User: A glutamate near the C-terminus of the toxin HicA, from Thermodesulfobacteriota, sits against arginines of an antibody Fv. How does the rest of the site look?
Target: MTTYDKRLERIKRNPKDVKFTDLVSILLHYGFVEVRSKGSHRIFKHPSWNGILTLQEIRGKAKPYQVRQAIKAIEEVKHENE
Starting Fv: VH: QVQLVQSGAEVKKPGSSVKVSCKASGYTFTRGAIHWVRQAPGQGLEWIGYIRPRNGKTEYNQKFKDKATITADESTNTAYMELSSLRSEDTAVYYCARYVYNNAYWGQGTLVTVSS VL: DIQMTQSPSTLSASVGDRVTITCSASSSDWAPHWYQQKPGKAPKLLIYTYTFRASGVPARFSGSGSGTEFTLTISSLQPDDFATYYCHQYDRRSSTFGQGTKVEVK

In silico complex, binder last:
Amino acid sequence: MTTYDKRLERIKRNPKDVKFTDLVSILLHYGFVEVRSKGSHRIFKHPSWNGILTLQEIRGKAKPYQVRQAIKAIEEVKHENE
Amino acid sequence: QVQLVQSGAEVKKPGSSVKVSCKASGYTFTRGAIHWVRQAPGQGLEWIGYIRPRNGKTEYNQKFKDKATITADESTNTAYMELSSLRSEDTAVYYCARYVYNNAYWGQGTLVTVSS
Amino acid sequence: DIQMTQSPSTLSASVGDRVTITCSASSSDWAPHWYQQKPGKAPKLLIYTYTFRASGVPARFSGSGSGTEFTLTISSLQPDDFATYYCHQYDRRSSTFGQGTKVEVK
Repeated sequence: MTTYDKRLERIKRNPKDVKFTDLVSILLHYGFVEVRSKGSHRIFKHPSWNGILTLQEIRGKAKPYQVRQAIKAIEEVKHENE
Repeated sequence: QVQLVQSGAEVKKPGSSVKVSCKASGYTFTRGAIHWVRQAPGQGLEWIGYIRPRNGKTEYNQKFKDKATITADESTNTAYMELSSLRSEDTAVYYCARYVYNNAYWGQGTLVTVSS
Repeated sequence: DIQMTQSPSTLSASVGDRVTITCSASSSDWAPHWYQQKPGKAPKLLIYTYTFRASGVPARFSGSGSGTEFTLTISSLQPDDFATYYCHQYDRRSSTFGQGTKVEVK
């Protein structure tokens, strides 16, 4: 289990207080790529996943519902490619 | 573990066709895509196309659209690539590959030699 | 529809040298991966998603860059590192390799 696998499990247990930079690092590790930014909106895609993930940074934190959306996307990528 | 095992080397005459197989194991075959990549002697890697076994969807490099046909058989966990109207410049090693977020799995390669 | 341009095409180096290979992409939509290939062998993944080392890859290999410009660095070249290196991107529609960089003995 990698350090990033442990970090993913941590944010799954507590999505309410997640630093935005931590969430982005986790996403990049699992192969997500930021394709463009639009204001406070940061957009991520994955070459093996048919969705779009939109995240917002609010005072250095990610919104809890977007953390949950990111976790779901990561789990789908892991499931599809493992 | 994840493994891609390809069929053996082929020697073919110009104008004929060849079908290369890629048997997958160690994962759920319907997940992701199987890509085909060629490498002519002394040359770089060229992507040919892929198939997604779940629904049979294919995508091809435009260069190979009229040369290659990619298929998959879910019952045997095997992808195939057929090359038609072979010419000497089709002589190459052909690889199948599976990309995941943190890894890549490649077959051992299949040498196809086209000579008269 | 991604184009990838790799530089240099050939690089002569000695054991212990710092080696830098660059790759430029026509689009910033996807992150690069780096592969090592030795004659007669399939390519081996070194770096995925800009900077992450694949399992078992020595720490002397590092990736960097963002957007459309990417770099693979070998901090101290070892005898096992003489090989050809490719940058690579893929998405749901296509997969593209750079033309390769052969690292050979000076």

Advisor: All structures and binding effects here are computed, not measured. Numbering is sequential along each chain. That glutamate, target Glu80, forms a salt bridge with heavy-chain Arg54, while heavy-chain Arg98 hydrogen-bonds to its backbone. Light-chain Trp30 lies against the target's Lys45–Pro47 loop, and light-chain Phe52 against helical Tyr4, Leu28 and His29. Each candidate is compared with the parent, the best design so far.

User: What do heavy-chain Val100Pro and light-chain Arg93Gly do?

Advisor: The calculation disfavors them, and no reliable pose emerges. In the parent, Val100 in CDR-H3 rests on target Asn81, while Arg93 has no lasting contact. Proline restricts a backbone and glycine loosens it, so either might disturb its loop.

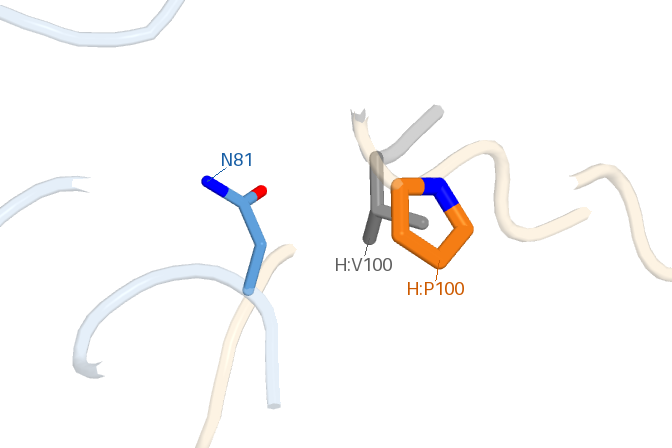
Heavy-chain Val100Pro beside target Asn81, with the old side chain gray, the new one orange and target residues blue. Only one of the repeated predictions is pictured each time, with dashes for its possible hydrogen bonds; some don't hold up in repeat predictions, and the text doesn't count them.

User: And heavy-chain Arg31Lys with light-chain Asp91Ser?

Advisor: This pair is favored and becomes the parent. Lys31 in CDR-H1 gives up arginine's hydrogen bond to the side chain of target His79, keeps the one to its backbone, and extends its packing to Glu82. A flexible cation plausibly suits this acidic end. Ser91, like the aspartate, only grazes target Pro47. Neither mutation can be credited alone.

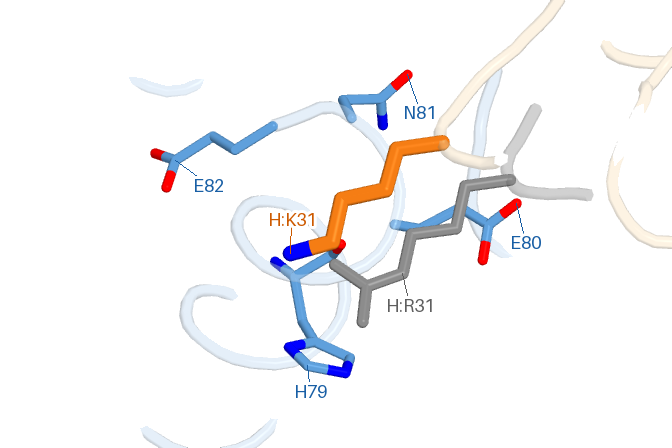
Heavy-chain Arg31Lys with target His79, Glu80, Asn81 and Glu82.

User: What about heavy-chain Thr28Ser?

Advisor: The calculation is indifferent, so the parent stays. Both residues just brush target Glu82, suggesting that threonine's methyl group adds little.

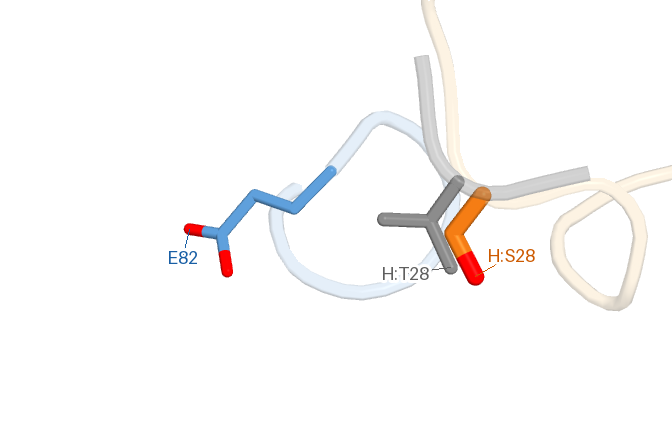
Heavy-chain Thr28Ser near target Glu82.

User: Heavy-chain Lys31Arg with light-chain Arg92Lys?

Advisor: They come out about even and are not kept. Arg31 trades the backbone hydrogen bond to target His79 for a salt bridge with Glu82. In CDR-L3, Lys92 bonds to the backbone of target His46 and Trp49, whereas arginine's bond is backbone to backbone with Pro47. Either cation seems workable at both positions.

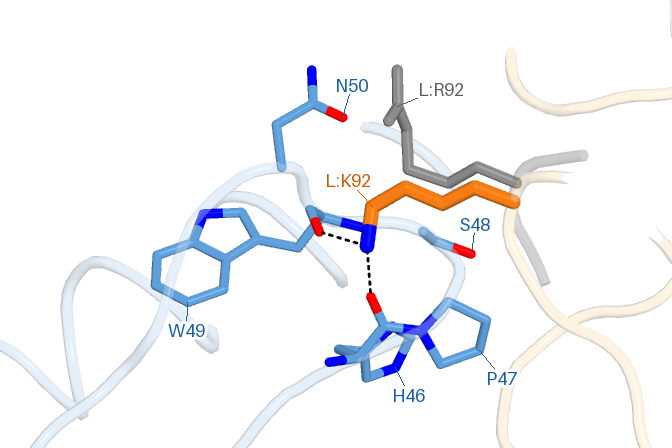
Light-chain Arg92Lys with target His46 through Asn50.

User: How do heavy-chain Asn102Leu and light-chain Trp30Ile fare?

Advisor: They are strongly disfavored, leaving the pose uncertain. Asn102 has no stable contact, but Trp30 covers target Lys45, His46 and Pro47. Isoleucine probably cannot replace that broad ring, though the leucine may share the blame.

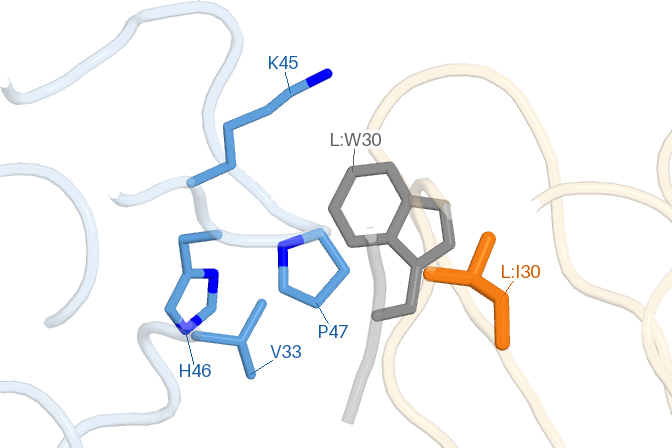
Light-chain Trp30Ile with target Val33, Lys45, His46 and Pro47.

User: Heavy-chain Asn102Tyr with light-chain Tyr48Asp?

Advisor: The calculation strongly disfavors this candidate and cannot place it with confidence. Tyr48, a framework residue, stacks against and hydrogen-bonds to target His29, which a short aspartate is unlikely to reproduce. Both replacements of Asn102 are also bulkier, so crowding is another possibility.

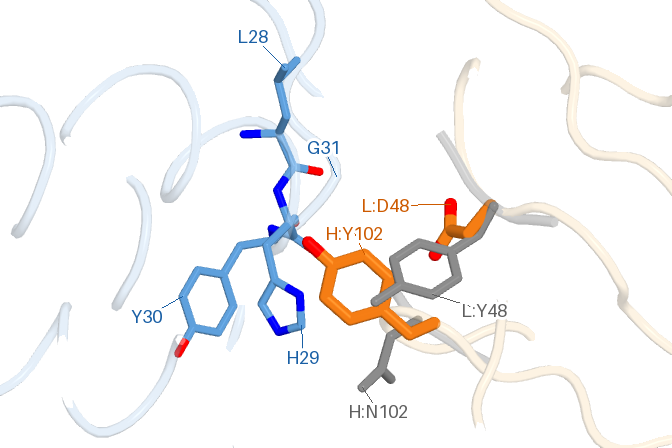
Heavy-chain Asn102Tyr and light-chain Tyr48Asp, laid onto the parent's pose, with target Leu28 through Gly31.

User: Suppose heavy-chain Gly32Leu joins light-chain Ser28Arg, Thr49Phe and Tyr90Trp?

Advisor: The set is heavily disfavored, with no dependable pose. In the parent, Gly32 skims target Glu80, Ser28 skims Glu34 and Val35, Thr49 meets Leu28, and Tyr90 meets Pro47. Every replacement is larger, so the interface may be overfilled.

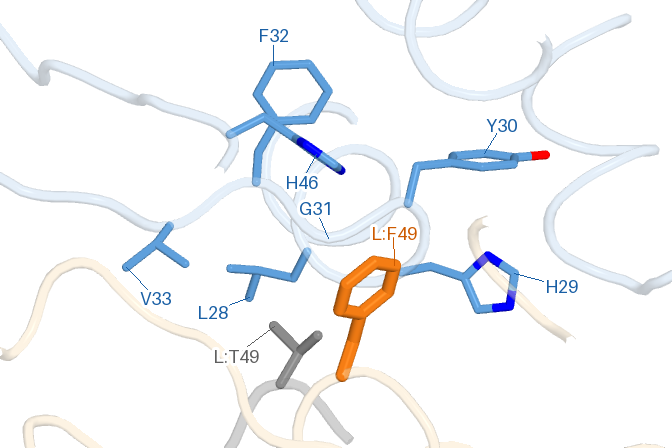
Light-chain Thr49Phe with target Leu28 through Val33, and His46.

User: And light-chain Tyr90Arg alone?

Advisor: It is favored by the calculation and carried forward. Arginine still leans on target Pro47 and adds a hydrogen bond to Ser48, so a long chain with a polar tip appears to suit this loop. Light-chain Arg92 gains bonds to the backbone of target Trp49 and Gly51. The gain comes even though Arg92 nears the like charge of target Lys45 and heavy-chain Arg54 loses its salt bridge.

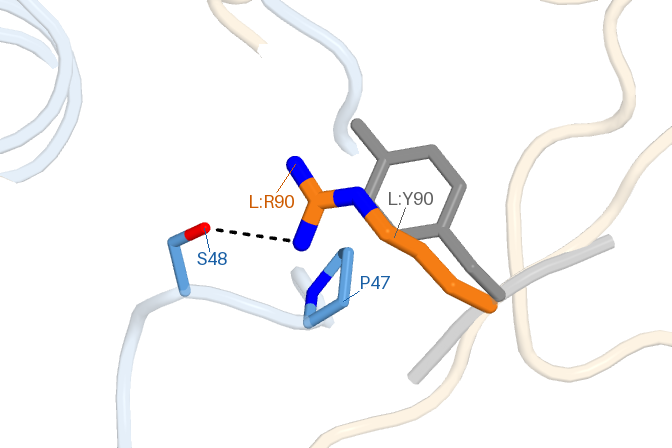
Light-chain Tyr90Arg with target Pro47 and Ser48.

User: What about heavy-chain Lys31Arg with light-chain Arg90Tyr, Ser91Asp and Arg93Tyr?

Advisor: That combination is disfavored. Arg31 hydrogen-bonds to target His79 and Glu82, where this parent's lysine makes only light contact. But Tyr90 drops the bond to target Ser48, and light-chain Asp29 loses its salt bridge with target Lys45. Asp91 still only grazes Pro47, and position 93 stays clear of the target. Losses along the loop may outweigh the gains.

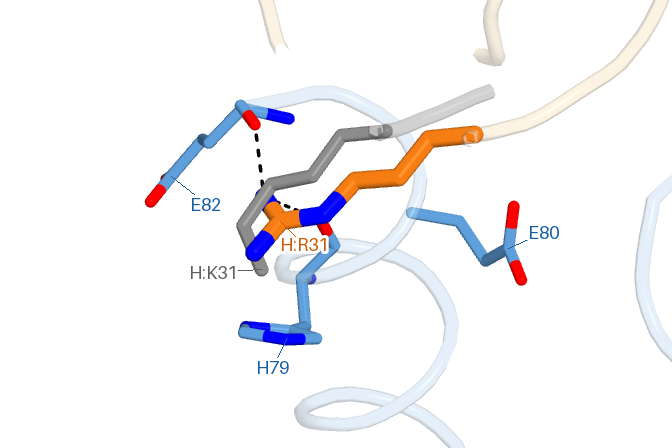
Heavy-chain Lys31Arg with target His79, Glu80 and Glu82.

User: Heavy-chain Asn103Val with light-chain Ala31Gly?

Advisor: These are strongly disfavored, and the pose becomes unreliable. Asn103 in CDR-H3 makes no regular contact, whereas Ala31 in CDR-L1 sits against target Gly31, and glycine removes its methyl group.

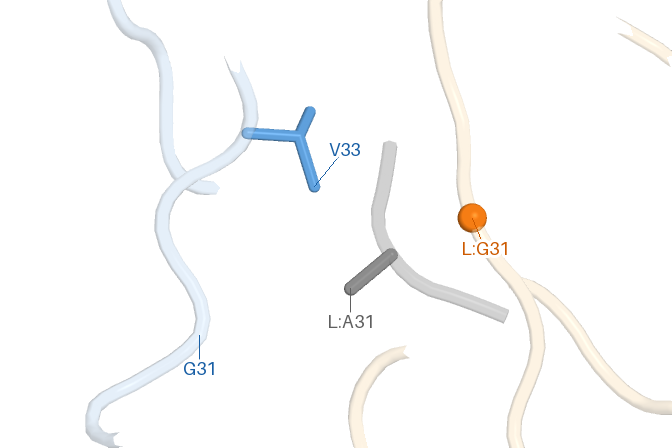
Light-chain Ala31Gly, laid onto the parent's pose, with target Gly31 and Val33.

User: And light-chain Ala31Gly by itself?

Advisor: It too is strongly disfavored, again without a trustworthy pose. In this parent the glycine alone is enough, perhaps through lost packing on target Gly31 or a looser loop.

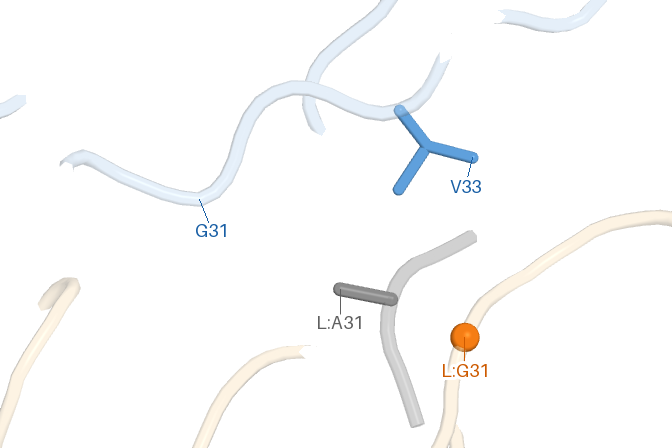
Light-chain Ala31Gly with target Gly31 and Val33.

User: What if heavy-chain Ala33Tyr, Tyr99Trp and Asn103Val accompany light-chain Ala31Gly?

Advisor: The calculation favors this candidate, which becomes the parent. Tyr33 reaches target Ser48, which alanine does not, although light-chain Arg90 loses its bond there. Heavy-chain Arg54 regains its salt bridge with target Glu80. Positions 99 and 103 make no persistent contact, and the new glycine just touches target Val33. Since the valine and glycine fare badly as a pair, one or both larger aromatics apparently compensate: a mutation's effect depends on its surroundings.

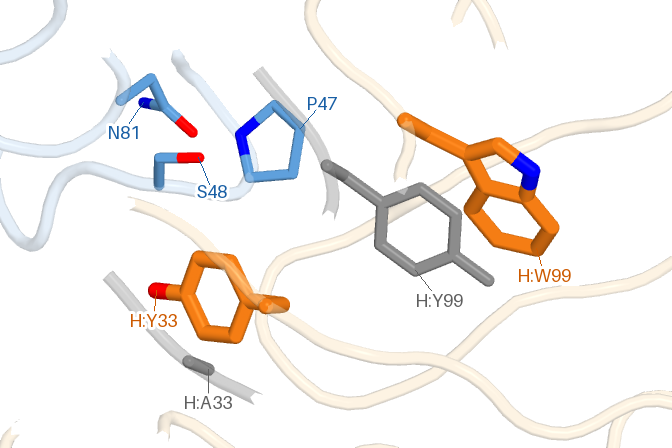
Heavy-chain Ala33Tyr and Tyr99Trp with target Pro47, Ser48 and Asn81.

User: Heavy-chain Gly32Ser with Tyr33Phe?

Advisor: Both together are sharply disfavored, and no convincing pose results. The parent's Gly32 bonds backbone to backbone with target Glu80, an approach that may leave little room for a side chain. Phenylalanine also lacks the hydroxyl of Tyr33, which lies against target Ser48, so the cause is unresolved.

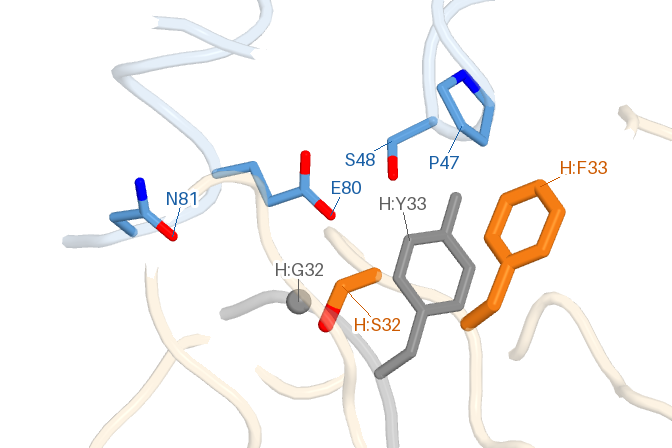
Heavy-chain Gly32Ser and Tyr33Phe with target Pro47, Ser48, Glu80 and Asn81.

User: Heavy-chain Gly32Asp with light-chain Gly31Arg?

Advisor: The calculation strongly disfavors them, and the pose moves. Asp32 hydrogen-bonds to target His79 and the Glu80 backbone, and the arginine settles on target Val33. However, heavy-chain Lys31 loses its bond to the His79 backbone and its contact with Asn81 and Glu82. New contacts evidently need not make up for a displaced interface.

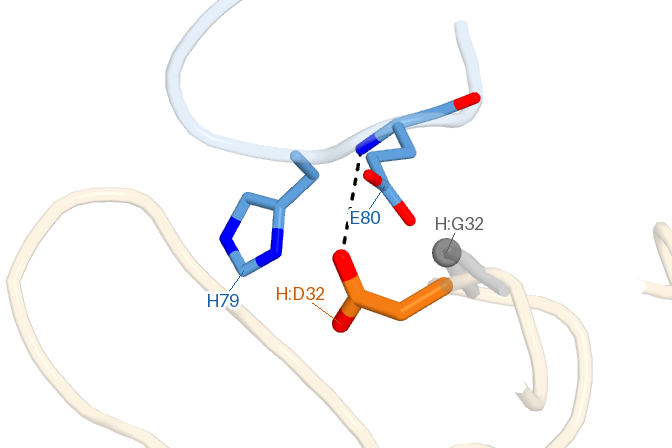
Heavy-chain Gly32Asp, with the parent laid onto the new pose, beside target His79 and Glu80.

User: What about heavy-chain Gly56Asp with light-chain Pro32Val?

Advisor: They are favored and kept. Neither position, in CDR-H2 and CDR-L1 respectively, holds a contact before or after, so direct contacts do not explain the result. The effect may be indirect, as light-chain Asp29 recovers its salt bridge with target Lys45 and light-chain Arg92 gains bonds to the backbone of target His46 and Trp49.

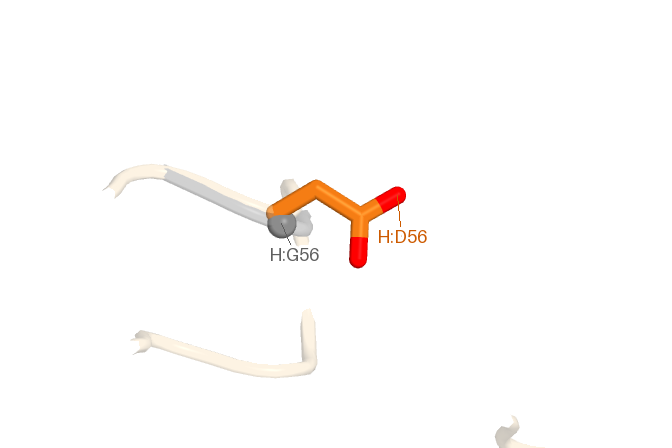
Heavy-chain Gly56Asp, with no target residue close enough to draw.

User: Which design is best overall?

Advisor: That candidate, which is strongly favored over the start and has a confidently predicted interface. It carries heavy-chain Arg31Lys, Ala33Tyr, Gly56Asp, Tyr99Trp and Asn103Val, and light-chain Ala31Gly, Pro32Val, Tyr90Arg and Asp91Ser.
Final Fv: VH: QVQLVQSGAEVKKPGSSVKVSCKASGYTFTKGYIHWVRQAPGQGLEWIGYIRPRNDKTEYNQKFKDKATITADESTNTAYMELSSLRSEDTAVYYCARWVYNVAYWGQGTLVTVSS VL: DIQMTQSPSTLSASVGDRVTITCSASSSDWGVHWYQQKPGKAPKLLIYTYTFRASGVPARFSGSGSGTEFTLTISSLQPDDFATYYCHQRSRRSSTFGQGTKVEVK

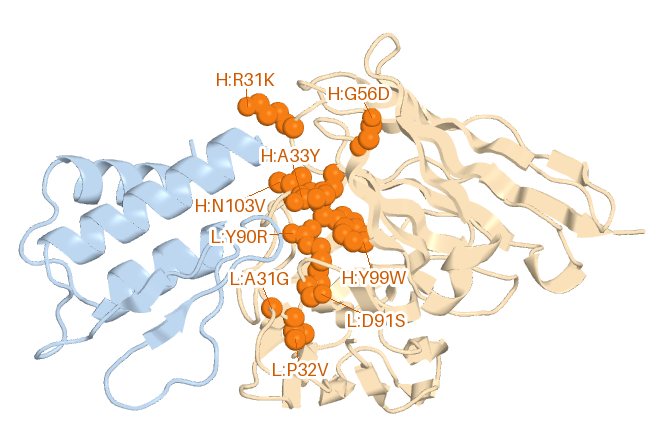
The final complex, with the target pale blue, the binder pale orange and side chains that differ from the start as orange spheres.

User: So what does this target want?

Advisor: The predictions favor cations around its acidic C-terminus: heavy-chain Arg52 and Arg54 at target Glu80, and lysine or arginine at heavy-chain 31, with glycine next door at 32. Along the target's Lys45–Gly51 loop, they favor light-chain Trp30 for packing, Asp29 opposite Lys45, and long hydrogen-bond donors at 90 and 92, with heavy-chain Tyr33 beside target Ser48. The target's Leu28–Tyr30 patch takes aromatics: light-chain Tyr48, Tyr50 and Phe52, and heavy-chain Tyr101.

They argue against side chains at heavy-chain 32, bulk at heavy-chain 102, and shrinking light-chain Trp30 or Tyr48, although each of those warnings comes from combined mutations. Glycine at light-chain 31 is favored only in company with the larger heavy-chain aromatics.